Biochemist: The target is the tRNA (N6-threonylcarbamoyladenosine(37)-N6)-methyltransferase TrmO from Bacteroidota, possibly one domain of it.

Target sequence: MDLNINIIGYVRNTFNKLQYHQTDALMRTVSTIEIKEEYVNGLYKIENYRELNILWYFDRSKGYDLRTTTHSGDYRGVFACCSPHRPSSIGLTRVTLLECDGNILRVTGLDALNGTPVLDIKPSLYLDTPSAFIP

Starting nanobody, numbered sequentially: QVQLQESGGGLVQAGGSLRLSCAASGSTSSIYRMGWYRQAPGKQRELVAAILDNGVEYYANSVKGRFTISRDNAANTVYLQMNSLKPEDTAVYYCNVKVKVSEDLQDSYWGQGTQVTVSS

Computed backbone of the complex, before any changes:
Amino acid sequence: MDLNINIIGYVRNTFNKLQYHQTDALMRTVSTIEIKEEYVNGLYKIENYRELNILWYFDRSKGYDLRTTTHSGDYRGVFACCSPHRPSSIGLTRVTLLECDGNILRVTGLDALNGTPVLDIKPSLYLDTPSAFIP
Amino acid sequence: QVQLQESGGGLVQAGGSLRLSCAASGSTSSIYRMGWYRQAPGKQRELVAAILDNGVEYYANSVKGRFTISRDNAANTVYLQMNSLKPEDTAVYYCNVKVKVSEDLQDSYWGQGTQVTVSS
């Protein structure tokens, strides 16, 4: 069975290649997410939220390992860490929303490089509160 | 509630400088972003500069290198230093602060606006 996932937008910033010493600079950079025009209506009331979860696709990944060694030398399964070098190459980052301007989101804390496809955006909600499922 | 008091606008010749100030009072402990918007007649309001409580700064491309945002945490005051002003910078400038309302929600408070006019 094939799955269809839509790219809803793209990351814009000045970082085209992440080198190890530039991680702090990238995290403190204000990035733009340009939402494709066909999805702009999905941004209605997004300004109510201070923080968003961004699901993005690590298009620069060249494969994955189901077990990997972290920076601390800890050997663990890929699902027990946040590496985007995973079967579906999906990254998840919590960002601060600075501004929504038409189809443009300005965010900080996004650890994705320029041109990275964005797959989905969700509010940073507390999911153990079932009020989100009220009929 | 947060109250905002703006100052520093006025008329200046192109190439000149102005410094805007915005003092926040009231329930200020929940402020996580302070910033400045501007709106010229017939145009949409745009974010000019912002500063987060962790020190991250944002500038619109049209003002980068000319404008500097800063914050005095003790005074709960944000400043916008505007250098090398151009006629295109003419607008009403609004102070804006964003506050945490709940774990993931925010709200905004706005100043009354101050006119900046740059003559050629």
């Amino acid at each position: 069975m094939d799955l269809n996932i839509n790219i809803i937008g793209y990351v814009r910033n000045t970082f085209n290649k992440l080198q190890y010493h530039q991680t702090d600079a990238l995290m403190r950079t204000v990035s733009t997410i340009e939402i494709k025009e066909e999805y702009v209506n999905g941004l209605y009331k997004i300004e109510n939220y201070r923080e968003l979860n961004i699901l993005w696709y690590f298009d620069r990944s060249k494969g994955y390992d189901l077990r990997t060694t972290t920076h601390s030398g800890d050997y663990r399964g890929v699902f027990a860490c946040c590496s985007p070098h995973r079967p579906s190459s999906i990254g998840l980052t919590r960002v601060t929303l600075l501004e929504c301007d038409g189809n443009i989101l300005r965010v900080t804390g996004l650890d994705a490089l320029n041109g990275t496809p964005v797959l989905d955006i969700k509010p940073s909600l507390y999911l153990d509160t079932p009020s989100a499922f009220i009929p | 509630q947060v109250q905002l008091q703006e100052s520093g606008g006025g008329l200046v010749q192109a190439g000149g400088s102005l410094r805007l100030s915005c003092a926040a009072s009231g329930s200020t402990s929940s402020i996580y972003r302070m910033g400045w918007y501007r709106q010229a007649p017939g145009k949409q309001r745009e974010l000019v500069a912002a500063i987060l409580d962790n020190g991250v700064e944002y500038y619109a491309n049209s003002v980068k290198g000319r404008f500097t945002i800063s914050r005095d945490n003790a005074a709960n005051t944000v400043y916008l230093q505007m250098n090398s002003l151009k006629p295109e910078d003419t607008a009403v400038y609004y102070c804006n602060v964003k506050v945490k309302v709940s774990e993931d929600l925010q709200d905004s408070y706005w100043g009354q606006g101050t006119q900046v006019t740059v003559s050629s």

Structural biologist: All structures and binding changes here are computed, not measured, and come from how a model rates each variant's predicted interface.

Biochemist: What does Ser102 to Pro do in the nanobody's CDR3?

Structural biologist: Computed binding goes up, and this becomes the parent sequence. Serine only grazes the target's Arg50, and proline makes no lasting contact, but it may stiffen the loop usefully. The binder's Val101 backbone now hydrogen-bonds to Arg50, Asp104 gains salt bridges to the target's Arg50 and Arg94, and Lys100 sheds a like-charge encounter with Arg50. Framework Tyr37 stops packing against the target's Glu99.

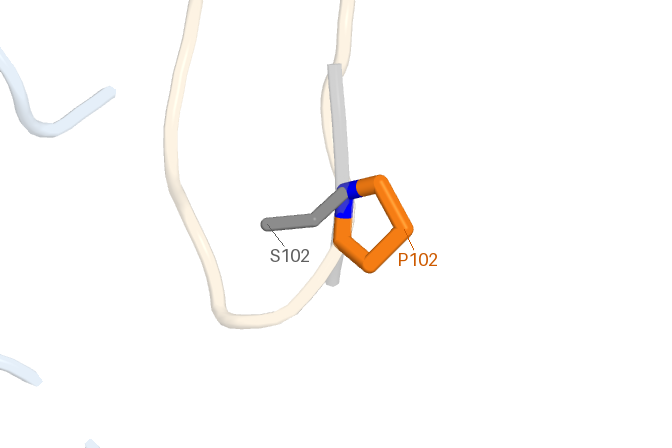
Ser102 to Pro, with the old side chain gray and the new one orange; target residues, blue in these close-ups, are too distant to appear. In every panel, a dashed line is a polar contact in that particular model; some don't hold up in repeat predictions, and the text doesn't count them.

Biochemist: And Tyr58 to Pro, in CDR2?

Structural biologist: The predicted effect is strongly negative, and no reliable complex emerges. Tyrosine lies against the target's Val30, Leu98 and Arg106 and hydrogen-bonds to that arginine. Proline offers neither the broad ring nor the hydroxyl.

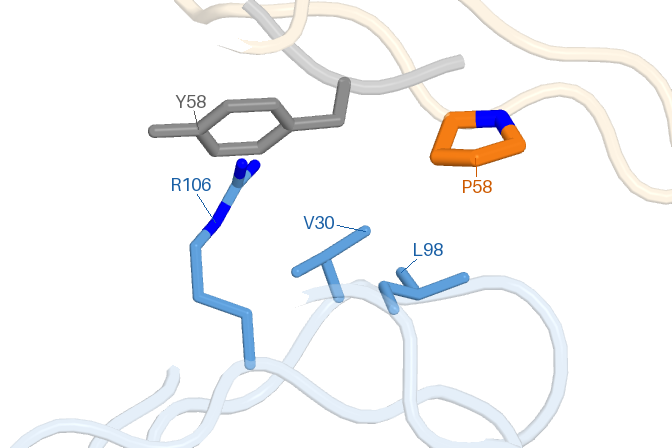
Tyr58 to Pro, with target Val30, Leu98 and Arg106.

Biochemist: What about Tyr58 to Val?

Structural biologist: It scores far below the parent sequence, again without a trustworthy placement. Valine is easier on the backbone than proline, so the missing tyrosine side chain is the likely common cause.

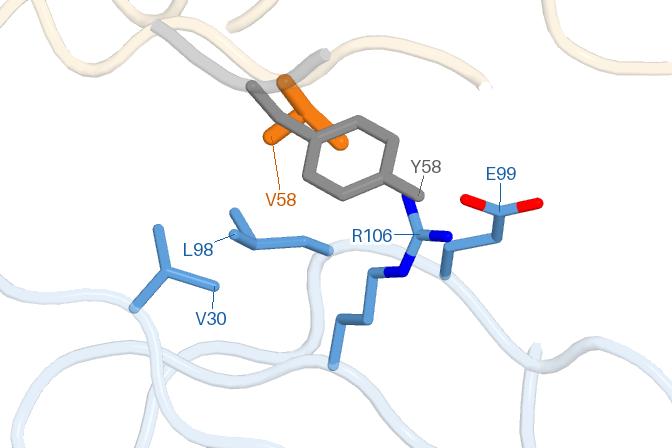
Tyr58 to Val, with target Val30, Leu98, Glu99 and Arg106.

Biochemist: The next round combines Leu52 to Tyr and Asn54 to Asp in CDR2 with Asp104 to Lys.

Structural biologist: That is computed to be highly unfavorable, and the binding mode becomes uncertain. In the parent sequence, Leu52 rests on the target's Leu98, and Asn54's backbone hydrogen-bonds to the target's Arg28. Lysine at 104 would turn attraction to the target's Arg50 and Arg94 into repulsion, though no replacement can be singled out.

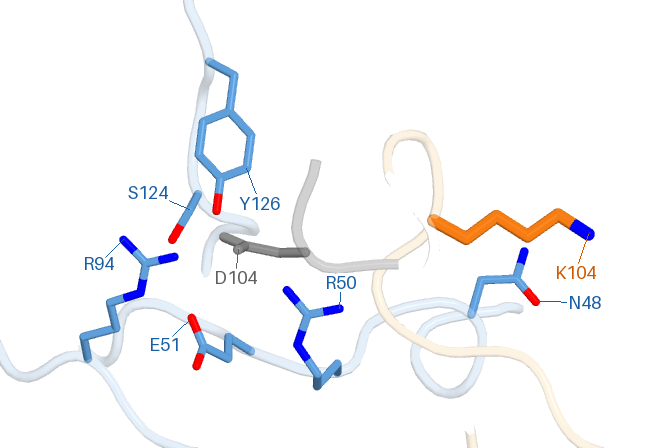
Asp104 to Lys, laid onto the earlier design's pose, with target Asn48, Arg50, Glu51 and Arg94.

Biochemist: How does Arg33 to Ile fare in CDR1?

Structural biologist: It scores above the parent sequence and takes its place. Arginine packs against the target's Leu98 and hydrogen-bonds to its backbone, whereas isoleucine only packs. Asp104 also loses its salt bridge to the target's Arg94. A compact hydrophobic side chain plausibly suits this strand leucine better than a long, charged one.

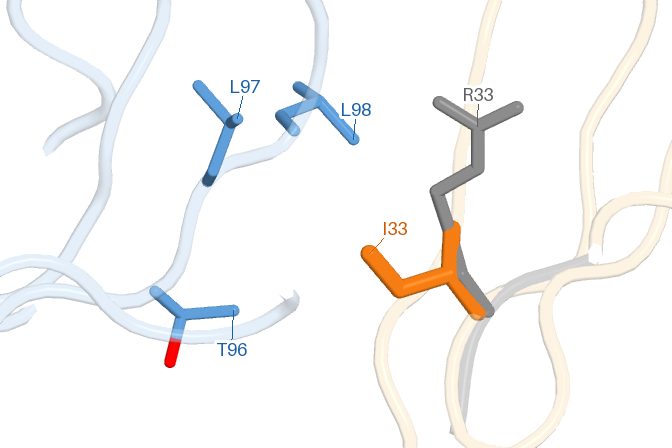
Arg33 to Ile, with target Thr96, Leu97 and Leu98.

Biochemist: And Lys100 to Tyr, in CDR3?

Structural biologist: Computed binding goes down sharply. Both side chains lie against the target's Arg50, while the binder's Leu105 loses touch with the target's Asn48. The ring may disturb the loop, but the contacts hardly explain so large a drop.

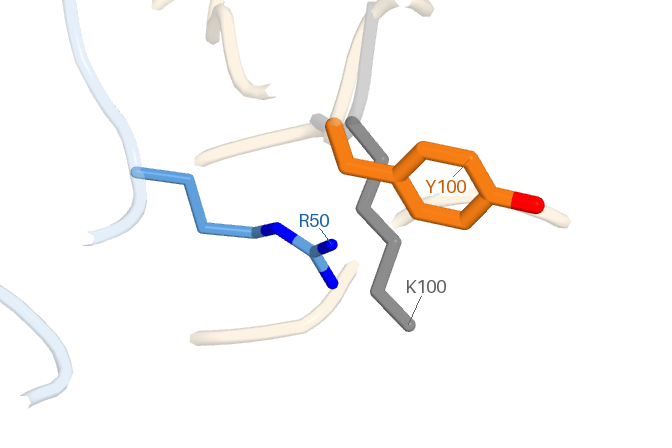
Lys100 to Tyr, with target Arg50.

Biochemist: What comes of Ile33 to Thr, Val56 to Pro in CDR2, and Asp104 to Gly?

Structural biologist: The predicted effect is negative. Threonine scarcely reaches the target's Leu98, and proline keeps valine's contact with the target's Arg28 while adding Thr108. Glycine retains the backbone hydrogen bond to the target's Arg50 but gives up the salt bridge. Weaker packing at 33 is one possible cause among these.

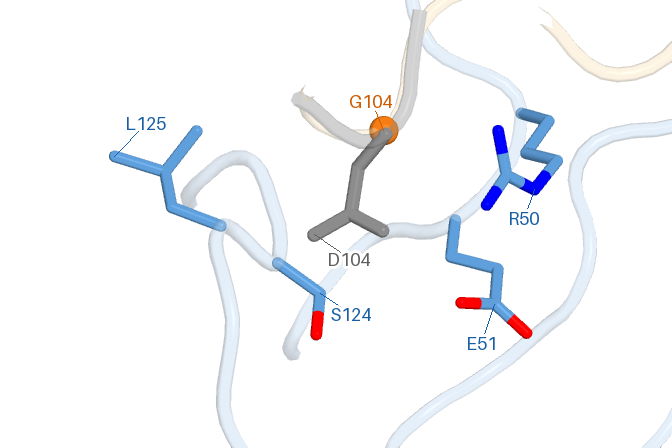
Asp104 to Gly, with target Arg50, Glu51, Ser124 and Leu125.

Biochemist: What about Val56 to Met alone?

Structural biologist: It is computed to be unfavorable. Methionine touches the target's Thr108 as well as Arg28, but the hydrogen bonds from binder Asn54 to Arg28 and binder Tyr58 to target Arg106 disappear. The longer side chain may nudge CDR2 out of position.

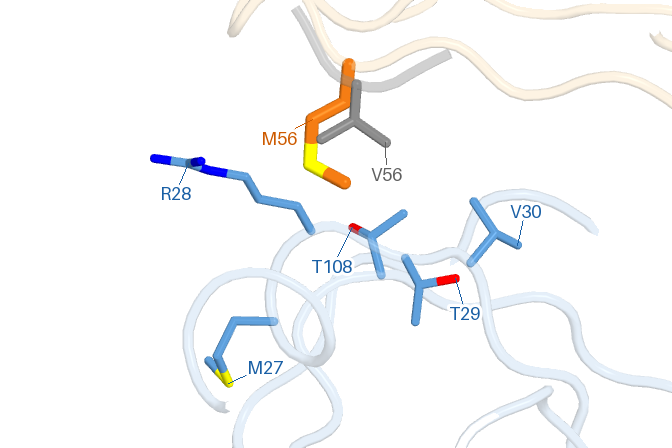
Val56 to Met, with target Arg28, Val30 and Thr108.

Biochemist: Now take Glu57 to Trp in CDR2, with Asp104 to Lys and Gln106 to Leu in CDR3.

Structural biologist: Computed binding goes down steeply, and the model cannot settle on a pose. Glu57 only brushes the target's Val30, but Gln106 hydrogen-bonds to the backbones of the target's helical Glu47 and Asn48. Leucine has no polar side chain to offer, and lysine would again face the target's Arg50. Either could contribute, as could the bulky tryptophan.

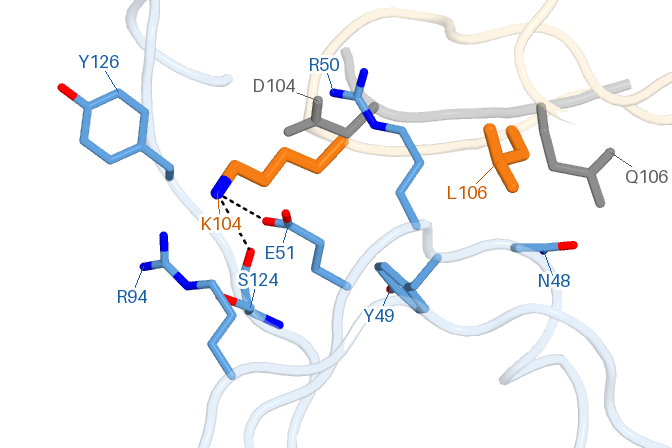
Asp104 to Lys and Gln106 to Leu, with target Asn48, Tyr49, Arg50 and Arg94.

Biochemist: And Asp104 to Gly, Asp107 to Thr and Ser108 to Gln, all in CDR3?

Structural biologist: The predicted effect is positive, so all three enter the parent sequence. Glycine preserves the backbone bond to the target's Arg50, losing the salt bridge but also an awkward proximity to the target's negative Glu51. Positions 107 and 108 make no persistent target contact before or after. Credit cannot be divided, but the salt bridge appears dispensable.

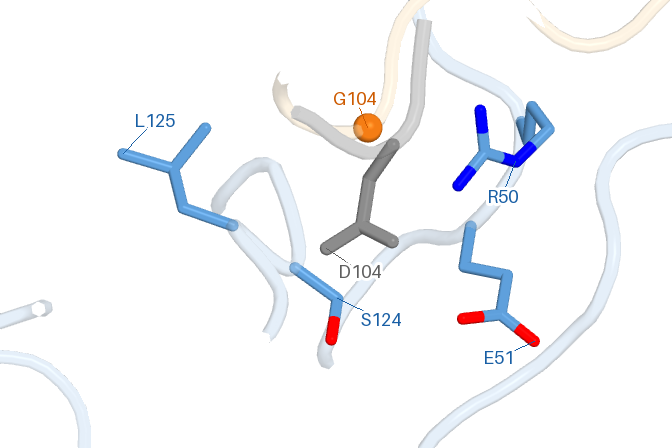
Asp104 to Gly, with target Arg50, Glu51, Ser124 and Leu125.

Biochemist: What happens with Gly55 to Thr, Val56 to Met and Tyr58 to Asp in CDR2?

Structural biologist: The variant scores far below the parent sequence. Threonine loses glycine's faint touch on the target's Arg28, which methionine still contacts. Aspartate keeps the target's Val30 and forms a salt bridge with Arg106, but leaves Leu98. Packing against the target's Glu99 passes from framework Leu47 to Tyr37. Charge pairing may be a poor substitute for the ring, although methionine is already unfavorable alone.

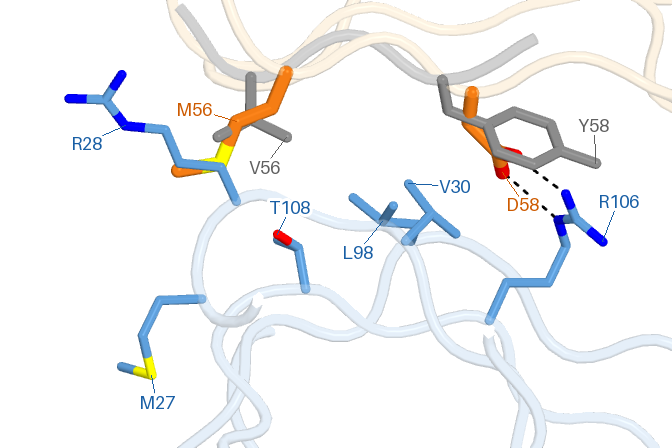
Tyr58 to Asp and Val56 to Met, with target Arg28, Val30, Leu98 and Arg106.

Biochemist: How about Tyr58 to Phe, with Glu103 to Leu and Gly104 to Pro in CDR3?

Structural biologist: Computed binding goes down. Phenylalanine keeps the ring's packing but loses the hydrogen bond to the target's Arg106. The backbone at 103 switches partners from the target's Asp128 to Arg50, and proline adds contacts with the target's Tyr49, Ser124 and Leu125. Binder Leu52 leaves the target's Thr96 and Leu98, while Leu47 reaches Leu98. The retained ring may explain why this drop is milder than others involving position 58.

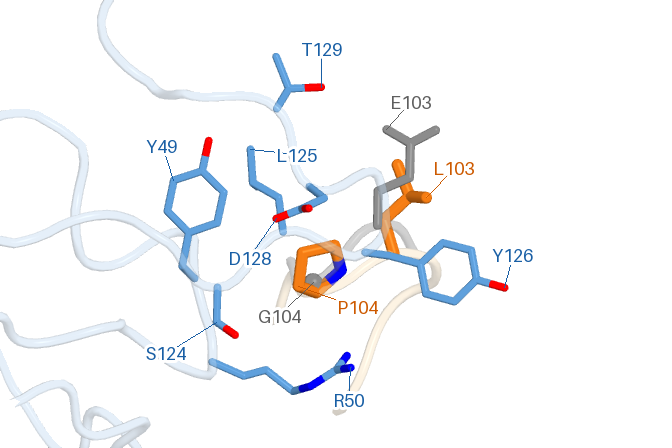
Gly104 to Pro and Glu103 to Leu, with target Tyr49, Arg50, Ser124, Leu125 and Asp128.

Biochemist: And Tyr58 to Asn alone?

Structural biologist: The predicted effect is heavily negative. Asparagine touches the target's Leu98 but loses Val30 and Arg106, and binder Leu52 slips off the target's Thr96. A small polar group apparently cannot span this patch.

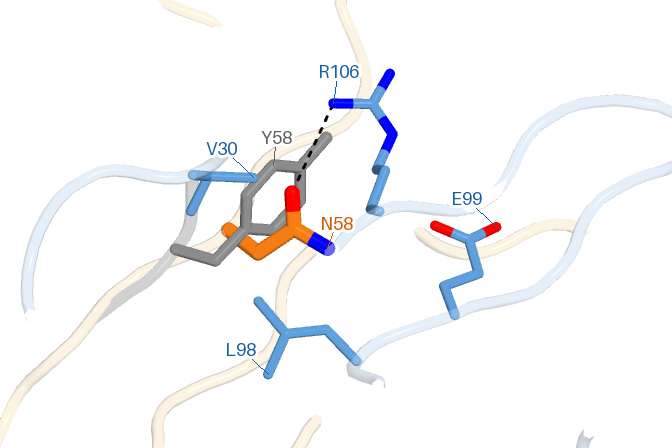
Tyr58 to Asn, with target Val30, Leu98, Glu99 and Arg106.

Biochemist: What of Ile33 to Pro, Leu52 to Phe and, in CDR3, Leu105 to Tyr?

Structural biologist: Together they are computed to be very unfavorable, leaving no dependable docking. Ile33 and Leu52 normally share the target's Leu98, and Leu105 sits against the target's Asn48 and Tyr49. Proline could distort the backbone and the rings could crowd these sites, but their effects are inseparable.

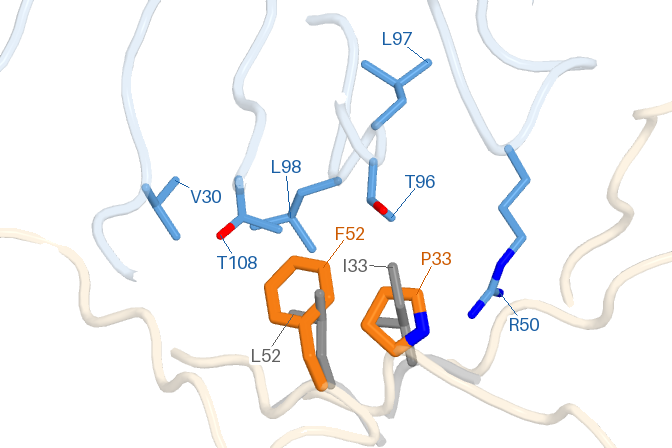
Leu52 to Phe and Ile33 to Pro, with target Thr96, Leu97, Leu98 and Thr108.

Biochemist: And Pro102 back to Ser, with Leu105 to Tyr and Gln106 to Tyr?

Structural biologist: That scores far below the parent sequence. Serine gains a backbone hydrogen bond to the target's Arg50. Tyr105 holds the target's Tyr49 but loses Asn48, while Tyr106 packs from the target's Glu47 through Arg50 but loses the backbone pairing with Asn48. Broader packing may not compensate for that bond and for proline's rigidity.

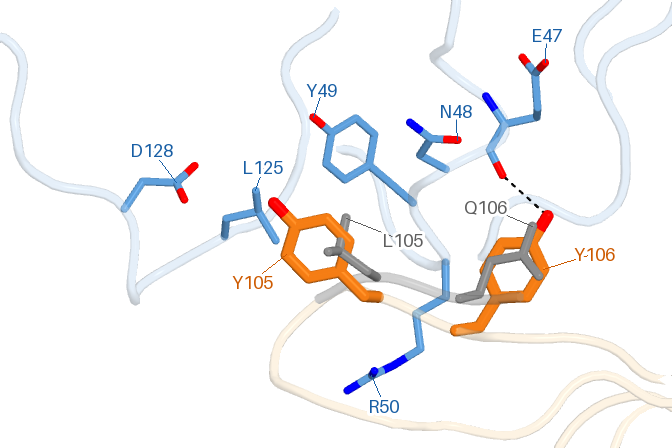
Gln106 to Tyr and Leu105 to Tyr, with target Glu47, Asn48, Tyr49 and Arg50.

Biochemist: What about Tyr32 to Trp in CDR1, Lys98 to Arg in CDR3, and Gly104 back to Asp?

Structural biologist: Computed binding goes down a long way. Tryptophan keeps the target's Arg50 and adds Thr96, and arginine hydrogen-bonds to the backbone of the target's Leu98, which lysine only skims. Aspartate regains its salt bridge to Arg50, along with the nearby like charge of the target's Glu51. Binder Leu52, however, loses both Thr96 and Leu98, perhaps displaced by the larger side chains.

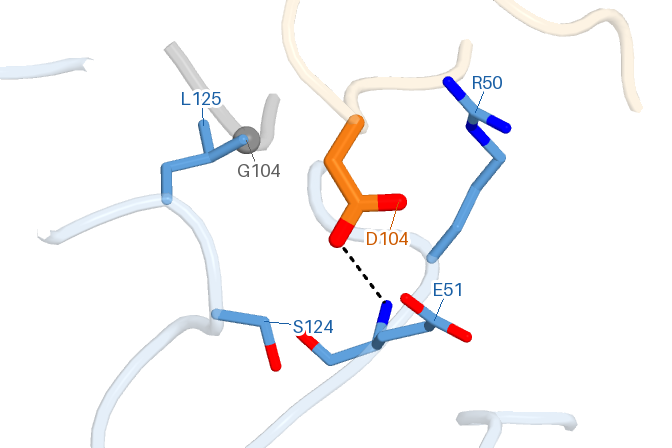
Gly104 to Asp, with target Arg50, Glu51, Ser124 and Leu125.

Biochemist: Which design comes out best overall?

Structural biologist: The one carrying Arg33 to Ile, Ser102 to Pro, Asp104 to Gly, Asp107 to Thr and Ser108 to Gln. It scores far above the starting nanobody, with a confidently predicted interface.

Its sequence is: QVQLQESGGGLVQAGGSLRLSCAASGSTSSIYIMGWYRQAPGKQRELVAAILDNGVEYYANSVKGRFTISRDNAANTVYLQMNSLKPEDTAVYYCNVKVKVPEGLQTQYWGQGTQVTVSS

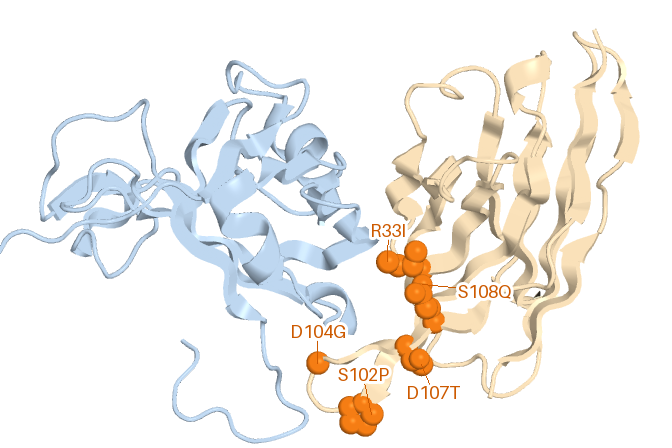
The whole final complex, with the target pale blue, the binder pale orange and side chains that differ from the start as orange spheres.

Biochemist: So what does this target want from a binder?

Structural biologist: The predictions favor hydrophobic cover around the target's Leu98, supplied by binder Ile33 and Leu52, with Leu47 against the neighboring Glu99 and compact Val56 against Arg28. They especially favor tyrosine at 58, whose ring spans the target's Val30, Leu98 and Arg106 while hydrogen-bonding to the arginine.

Along the target's Glu47 to Arg50, they favor a CDR3 held largely by backbone hydrogen bonds, from Val101, Gly104, Leu105 and Gln106, with Pro102 probably shaping the loop. Binder Tyr32 and Lys100 rest against Arg50.

They disfavor smaller residues at 58, methionine at 56 and tyrosine at 100. Lysine at 104 and aromatics at 52 or 105 also look risky, though they appear only in combinations. Added contacts or salt bridges are not enough to raise computed binding when existing packing and hydrogen bonds give way.